A tryptophan near the amino terminus stands out on the target, a Metanogen output domain-containing protein from Lachnospiraceae. It lies on a largely helical surface, beside a stretch of leucines and cysteines bordered by acidic residues. The binder is a 76-residue minibinder with four helices. Every structure and every verdict on binding here comes from computation, and none from experiment.

Target sequence: MDEMGNWLEDLLGEISSNENQEICQGLLKKCGGHCAERNALPGMEGLKEELAGVERMEEIARIISRHTGAECVPEEDGFLLTYNRGKGCDCSIVRAGYVHSPVFCNCTLGFHQKIWSTIFERPVRVELVETFLRGGNCCSQKVFIK

Starting binder sequence: VREKVRRFLAENPHAGFMFRQLAYVYKRVLELKEASGKITKRQAARLRDIKAVLANGSDEDVEYALSEASRAYRAQ

Computed backbone of the complex, before any changes:
């Protein structure tokens, strides 16, 4: 058992069995937010600028789809983003096989919450609809901005 | 193993940052158990190792040291 990252499943086990699960899951979400700040948001200023002042969800979805290449469907109070069908998770740690436990998706959740709250300059709610760690075939999320 | 870690970090420049952040999460999770009085001797030893690595390790050292500690832990 000489594999990189083998301690990560030990961590995820400690989170899953912890009596303070909500707090522990929040720590993962914060971790994902730090990842977004360092690794994603510096490249998204153009998207933020193009979305400034845009209020129609149809136009917001079109702009996001153009910038991300993902399918973005407008909804009453937000949008549904779907990507990586058949391709696997974006996270290099997940793609490398270091984590298998779905509880790790809290990190992905925090990542996207940080991205969209920064872009729209307000708190947002994100729901992960489908992930590879949960047995899905794509990455999809609902983002609630209204 | 150390060469494999080094290669992975070179090919995935953000992974080292994330390993360190996840090690901080691990520290905090075990500290919650410590505060509740439910930490085991093995978990306390793990917490000590995590603290030492975070204080003194490079990104490569963090991943390598924690992986070695987990391998030894699981072998018991």
């Amino acid at each position: 058992m000489d594999e990189m990252g083998n301690w990560l499943e030990d961590l995820l086990g400690e989170i899953s069995s912890n009596e303070n699960q909500e707090i522990c899951q929040g720590l993962l979400k914060k971790c994902g937010g730090h990842c977004a700040e360092r690794n994603a948001l510096p490249g998204m200023e153009g998207l933020k600028e193009e979305l400034a002042g845009v209020e129609r969800m149809e136009e917001i979805a079109r702009i996001i789809s153009r910038h991300t290449g993902a399918e973005c469907v407008p909804e009453e109070d937000g949008f549904l983003l779907t990507y990586n069908r058949g391709k696997g998770c974006d996270c290099s740690i997940v793609r490398a096989g270091y984590v298998h436990s779905p509880v790790f998706c809290n990190c992905t959740l925090g990542f996207h919450q940080k991205i969209w709250s920064t872009i729209f300059e307000r708190p947002v709610r994100v729901e992960l609809v489908e992930t590879f760690l949960r047995g899905g075939n794509c990455c999809s999320q609902k983002v609630f901005i209204k | 193993v150390r060469e494999k870690v080094r290669r992975f970090l070179a090919e995935n420049p953000h992974a080292g940052f994330m390993f360190r952040q996840l090690a901080y999460v691990y520290k905090r999770v075990l500290e919650l158990k410590e505060a509740s009085g439910k930490i085991t001797k093995r978990q306390a030893a793990r917490l000590r190792d995590i603290k030492a690595v975070l204080a003194n390790g490079s990104d490569e050292d963090v991943e390598y040291a924690l992986s070695e500690a987990s391998r030894a832990y699981r072998a018991q």

The binder lays helix 2 along the target's nonpolar stretch, while helix 1 covers target Met4, and helices 3 and 4 offer polar groups to target Trp7, Asp10 and Glu14. Each variant is made from the best design so far, called the baseline, and compared with it.

The first variant changes phenylalanine 8 to tryptophan in helix 1, where the original ring rests against target Met4, Ser92, Ala96 and Tyr98. Computed binding stays about the same. The larger ring meets the same partners, and binder Asn12 loses its contact with target Ser92. The extra aromatic surface apparently finds nothing more to cover, and Phe8 stays.

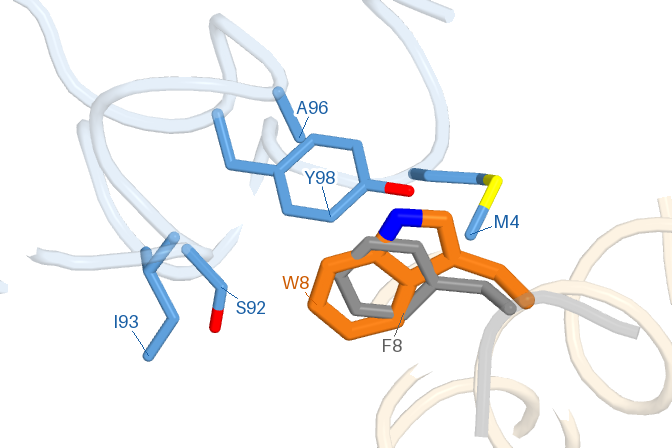
Phenylalanine 8 to tryptophan, with the old side chain gray, the new one orange, and target Met4, Ser92, Ile93, Ala96 and Tyr98 blue. In every panel, a dashed line is a polar contact in that particular model; the text follows the consensus of the predictions, so the two can differ.

In helix 3, binder Gln43 forms a hydrogen bond with target Glu14. Changing glutamine 43 to methionine leaves the modelled interaction essentially unchanged. Methionine cannot donate that bond and only grazes the glutamate. The bond may be worth little because water competes for such polar groups. The substitution is not kept.

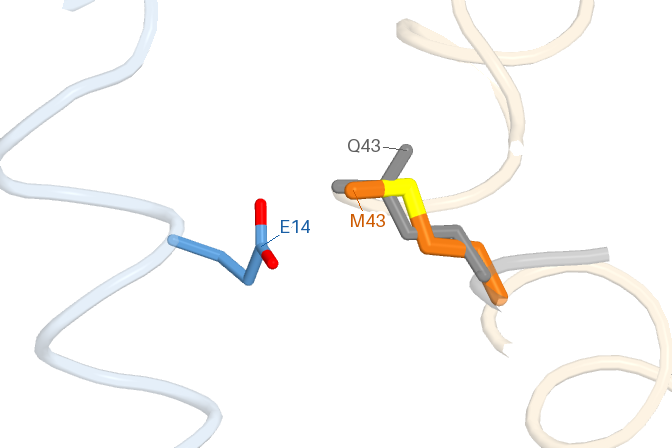
Glutamine 43 to methionine, beside target Glu14.

The next substitution, alanine 23 to lysine, replaces a small helix 2 side chain lying against target Trp7. Computed binding holds level, and the baseline stands. Lysine still touches the tryptophan, but the binder shifts on the target, and its Phe19 trades contact with Trp7 for target Met4. The gains and losses of this rearrangement seem to cancel.

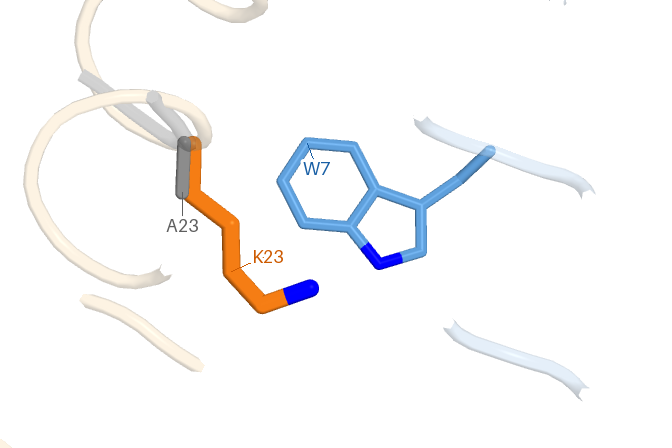
Alanine 23 to lysine, next to target Trp7.

Also in helix 2, binder Met18 contacts target Cys35. With methionine 18 to valine, the modelled interaction is about as strong as before. Valine retains Cys35 and adds target Ile93, suggesting that a shorter, branched hydrophobic group serves equally well. The baseline keeps methionine.

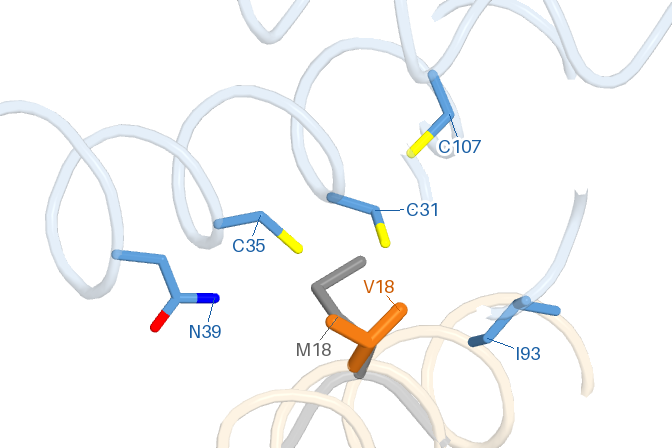
Methionine 18 to valine, among target Cys31, Cys35, Asn39, Ile93 and Cys107.

Changing arginine 28 to glutamate reverses the charge of a helix 2 residue that leans on target Leu27. Computed binding barely moves, so arginine remains. Glutamate touches the same leucine, probably because this contact uses the hydrocarbon stem of either side chain rather than its charged tip.

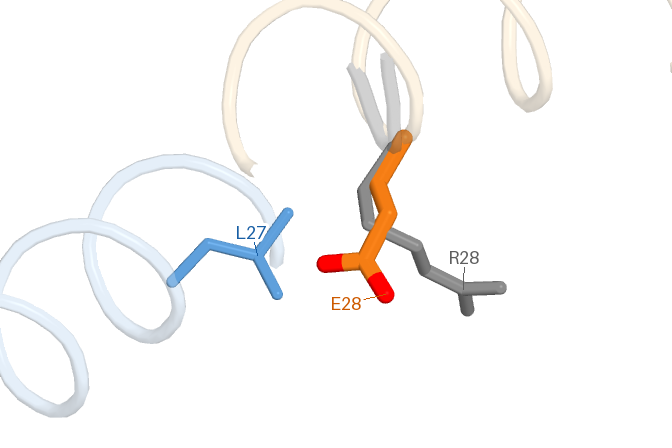
Arginine 28 to glutamate, beside target Leu27.

Binder Arg74, in helix 4, makes a salt bridge with target Asp10 and a hydrogen bond to the backbone of target Asn6. The substitution of arginine 74 to isoleucine has no clear effect on the modelled interaction and is set aside. Isoleucine makes no lasting contact with the target. The lost polar bonds appear dispensable, perhaps because binder Arg46 also pairs with Asp10.

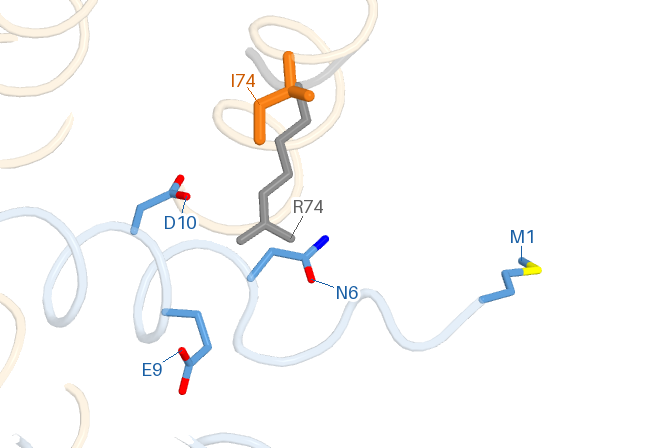
Arginine 74 to isoleucine, near target Asn6, Glu9 and Asp10.

The next variant combines histidine 14 to asparagine, in helix 2, with glutamate 63 to alanine, in helix 4. The histidine touches and hydrogen-bonds to target Asn39, while the glutamate accepts hydrogen bonds from target Trp7 and the backbone of Gly5. Computed binding is much the same, and neither substitution is kept. Asparagine reproduces the histidine's contacts, whereas alanine has no stable partner, and binder Lys4 and Val5 let go of target Met4. Unless the substitutions offset each other, the glutamate's bonds bring little net benefit.

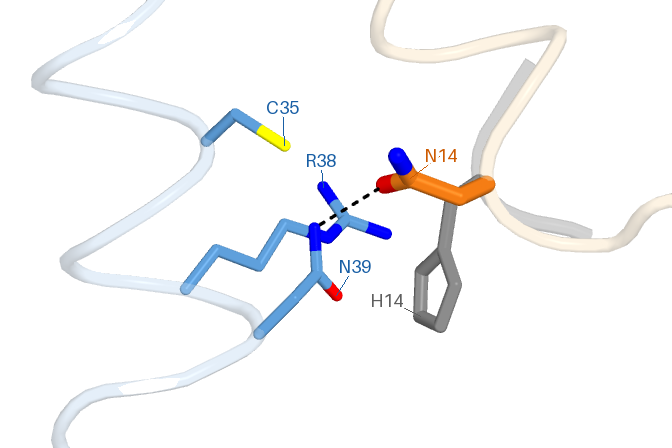
Histidine 14 to asparagine, with target Cys35, Arg38 and Asn39.

Changing glutamate 63 to leucine removes the same hydrogen bonds to target Gly5 and Trp7. The modelled interaction gets stronger, and this variant becomes the baseline. Leucine settles against target Met4 and Trp7, and among other adjustments binder Lys4 gains a salt bridge with target Asp2. A likely explanation is that leucine covers these nonpolar side chains without the cost of stripping water from a charge. Alanine also removes the charge, but seems too short to supply the packing.

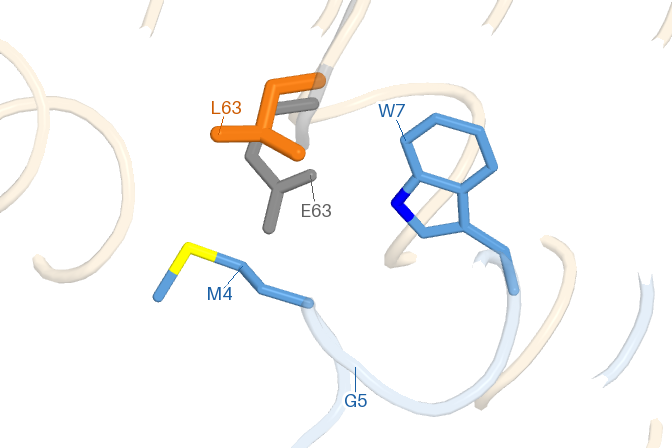
Glutamate 63 to leucine, with target Met4, Gly5 and Trp7.

Alanine 15 to serine, in helix 2, now comes together with leucine 66 to methionine, in helix 4. The alanine only brushes target Ser92, and the leucine lies against target Trp7. Computed binding goes up, and both substitutions pass into the baseline. Each new residue keeps its predecessor's partner, while binder Ser70 regains a hydrogen bond to target Asp10. Flexible methionine may fit the tryptophan ring more closely, although this variant alone cannot divide the credit.

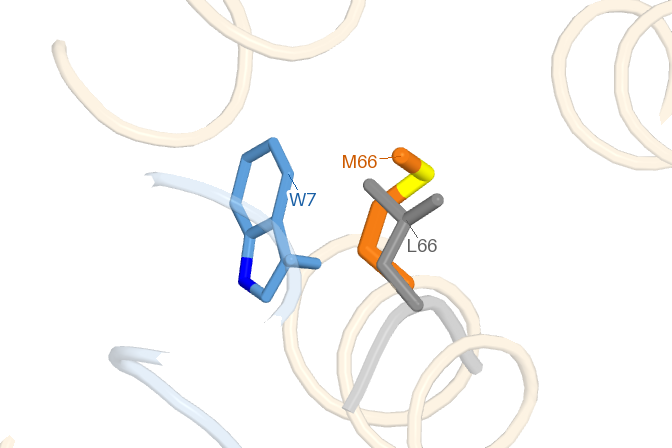
Leucine 66 to methionine, against target Trp7.

Another pair changes glutamine 21 to glutamate and methionine 66 to phenylalanine. The glutamine, in helix 2, makes only glancing contact with target Cys31 and His34, and the methionine rests on Trp7. The modelled interaction gets much weaker, and the pair is dropped. Glutamate hydrogen-bonds to His34 and phenylalanine reaches target Met4, Trp7 and Leu8, yet binder Val1, Lys4 and Val5 lose their hold on target Glu3 and Met4. The rigid ring may displace the target's amino-terminal segment, or the new charge may be costly to bury. Either substitution could be responsible.

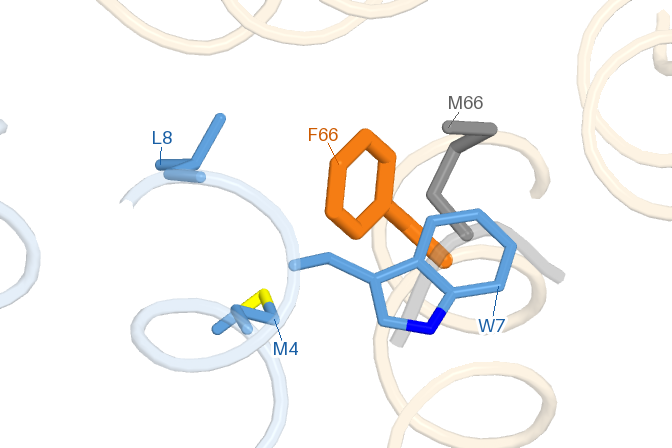
Methionine 66 to phenylalanine, with target Met4, Trp7 and Leu8.

Arginine 28 to glutamate returns on the current baseline, where the arginine still contacts target Leu27. Computed binding shows no real change. Glutamate preserves that contact and binder Val25 picks up target Cys31, so the position again looks indifferent to charge. The baseline is retained.

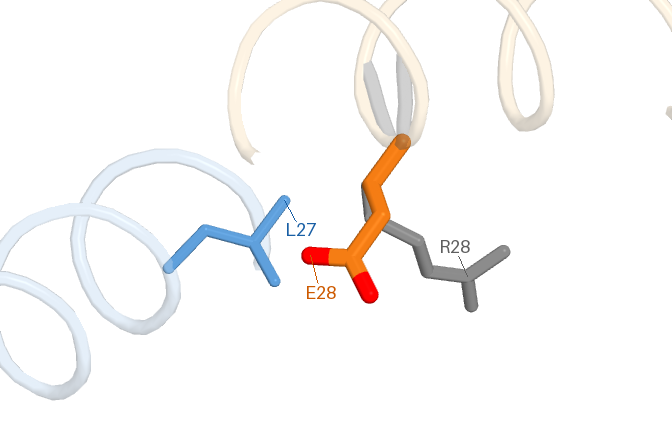
Arginine 28 to glutamate, shown with target Leu27.

The following variant joins serine 15 to alanine with arginine 28 to glutamate, altering the residues that skim target Ser92 and rest on target Leu27. The modelled interaction remains comparable, and the baseline stays. Both positions keep their contacts. Since the glutamate is neutral alone, serine appears unnecessary, which points to binder Met66 as the source of the earlier paired gain.

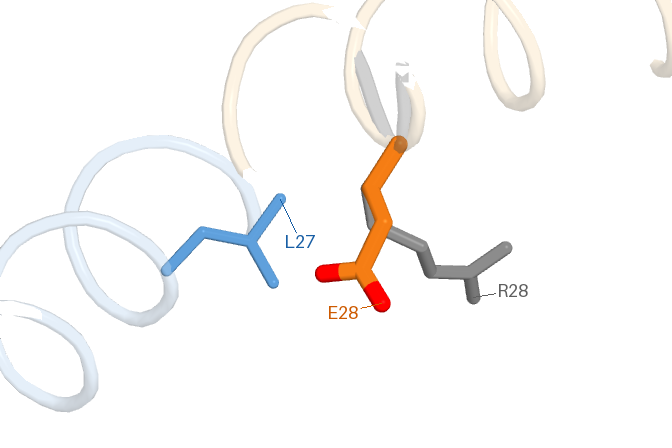
Arginine 28 to glutamate, alongside target Leu27.

Arginine 28 to glutamate is next paired with valine 53 to isoleucine. The arginine touches target Leu27, while the valine, in helix 3, has no persistent target contact. Computed binding goes down, and the variant is discarded. Glutamate keeps Leu27 and isoleucine reaches target Trp7, but binder Val1, Lys4 and Val5 release target Glu3 and Met4. Because the glutamate alone is tolerated, isoleucine is the probable cause, perhaps by crowding the space around the tryptophan.

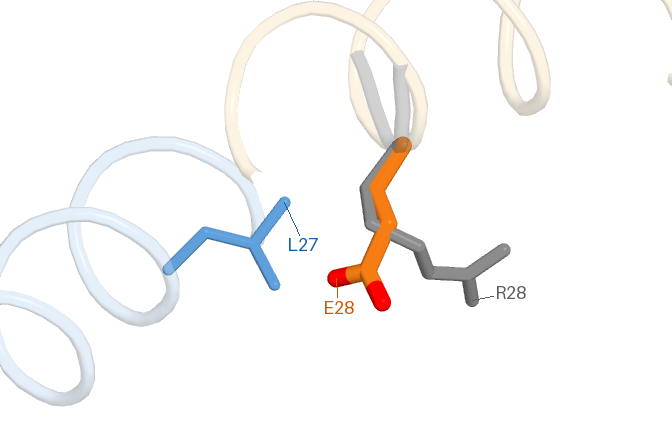
Arginine 28 to glutamate, close to target Leu27.

The next combination is asparagine 12 to histidine and valine 25 to phenylalanine. The asparagine sits in a loop against target Ser92, and the valine faces target Leu11 and Leu27 from the middle of helix 2. Computed binding goes down sharply, so neither is adopted. Histidine keeps Ser92. Phenylalanine adds target Ile15, Cys24, Leu28 and Cys31, while binder Leu22 loses Cys31 and binder Val29 loses Ile15. The ring plausibly wedges its neighbours away from the target, though a contribution from histidine cannot be excluded.

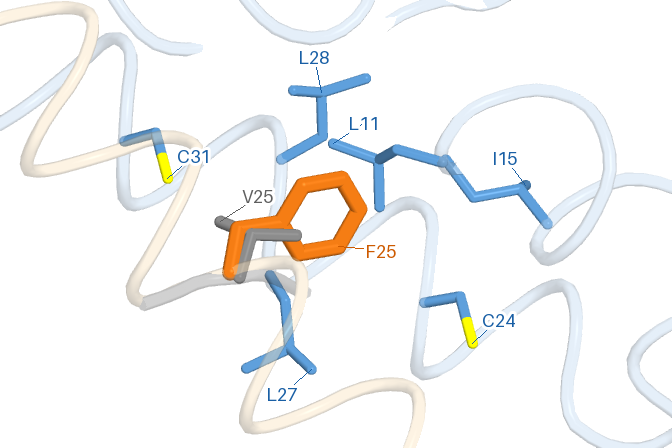
Valine 25 to phenylalanine, among target Leu11, Ile15, Cys24, Leu27, Leu28 and Cys31.

Valine 25 to isoleucine is then combined with leucine 63 to alanine. The valine contacts target Leu11 and Leu27, and the leucine covers target Met4 and Trp7. The modelled interaction becomes far weaker, leaving the baseline in place. Isoleucine adds target Leu28 and Cys31, but alanine falls out of contact, the binder shifts, and its amino-terminal residues lose target Glu3 and Met4. Removing the leucine's packing probably explains part of the decline, and extra bulk at position 25 may add to it.

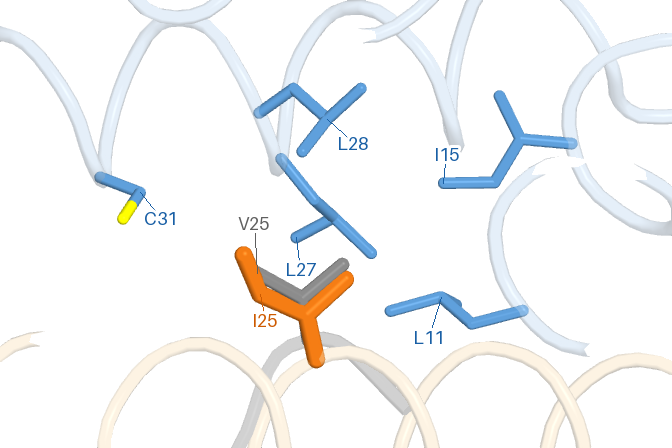
Valine 25 to isoleucine, among target Leu11, Ile15, Leu27, Leu28 and Cys31.

Changing alanine 52 to glutamate affects a helix 3 position with no regular partner on the target. Computed binding is effectively unaltered, and alanine stays. Glutamate finds no partner either, presumably because it lies outside the interface.

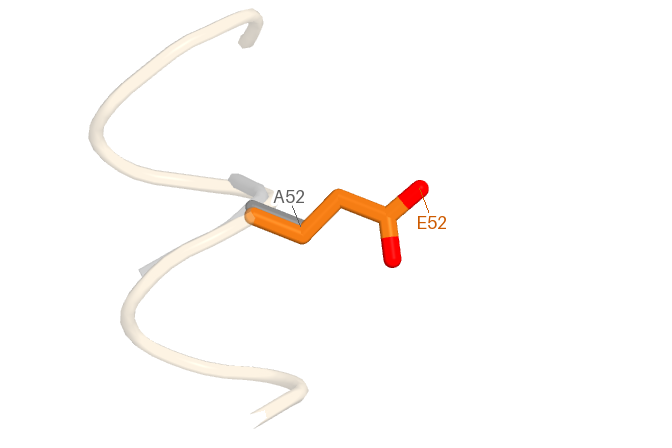
Alanine 52 to glutamate, with no target residue near enough to be drawn.

With methionine 18 to leucine, the helix 2 side chain that touches target Cys35 is varied again. The modelled interaction holds steady, and the substitution is not carried forward. Leucine contacts target Ile93 instead, while binder Phe17 takes up Cys35. As with valine, this region seems able to redistribute its packing among similar hydrophobic groups.

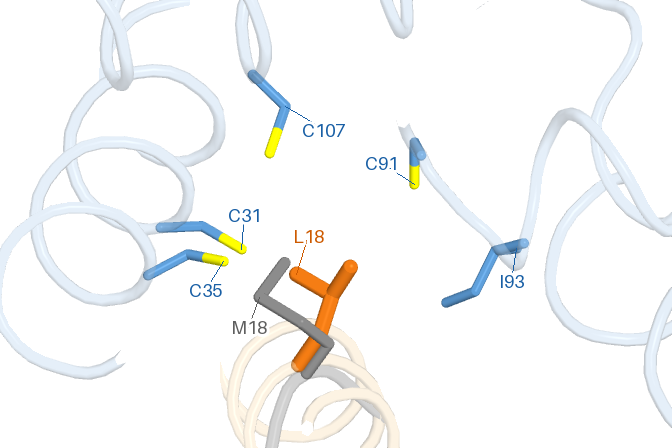
Methionine 18 to leucine, among target Cys31, Cys35, Cys91, Ile93 and Cys107.

The best design overall carries alanine 15 to serine, glutamate 63 to leucine and leucine 66 to methionine. Its computed binding is far stronger than that of the starting design, and its interface is predicted with confidence.

Final binder sequence: VREKVRRFLAENPHSGFMFRQLAYVYKRVLELKEASGKITKRQAARLRDIKAVLANGSDEDVLYAMSEASRAYRAQ

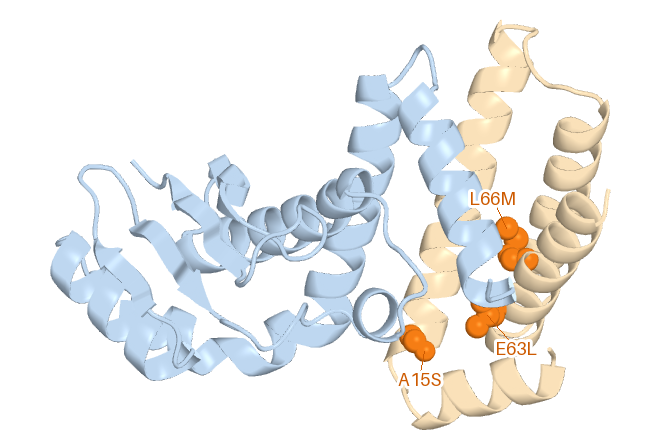
The whole final complex, with the target pale blue, the binder pale orange and the side chains that differ from the start as orange spheres.

The predictions favor a binder that surrounds target Met4 and Trp7 with medium-sized hydrophobic side chains, namely leucine at position 63 and, by inference, methionine at 66. Binder Lys4, Val5 and Phe8 complete the cover over Met4. Along helix 2, binder Phe19, Leu22, Val25, Tyr26 and Val29 form the nonpolar core of the interface, although only position 25 among them is varied. Position 18 accepts methionine, valine or leucine, position 28 accepts either charge, and the polar bonds from position 43 or 74 can be lost at little predicted cost.

What the predictions disfavor is added bulk in some already occupied places. Variants with phenylalanine at 66, isoleucine at 53, or phenylalanine or isoleucine at 25 gain local contacts yet lose computed binding, though each also carries a second substitution. The favored design keeps valine at 25 and 53 and covers the target's tryptophan while preserving the neighbouring contacts with Glu3 and Met4.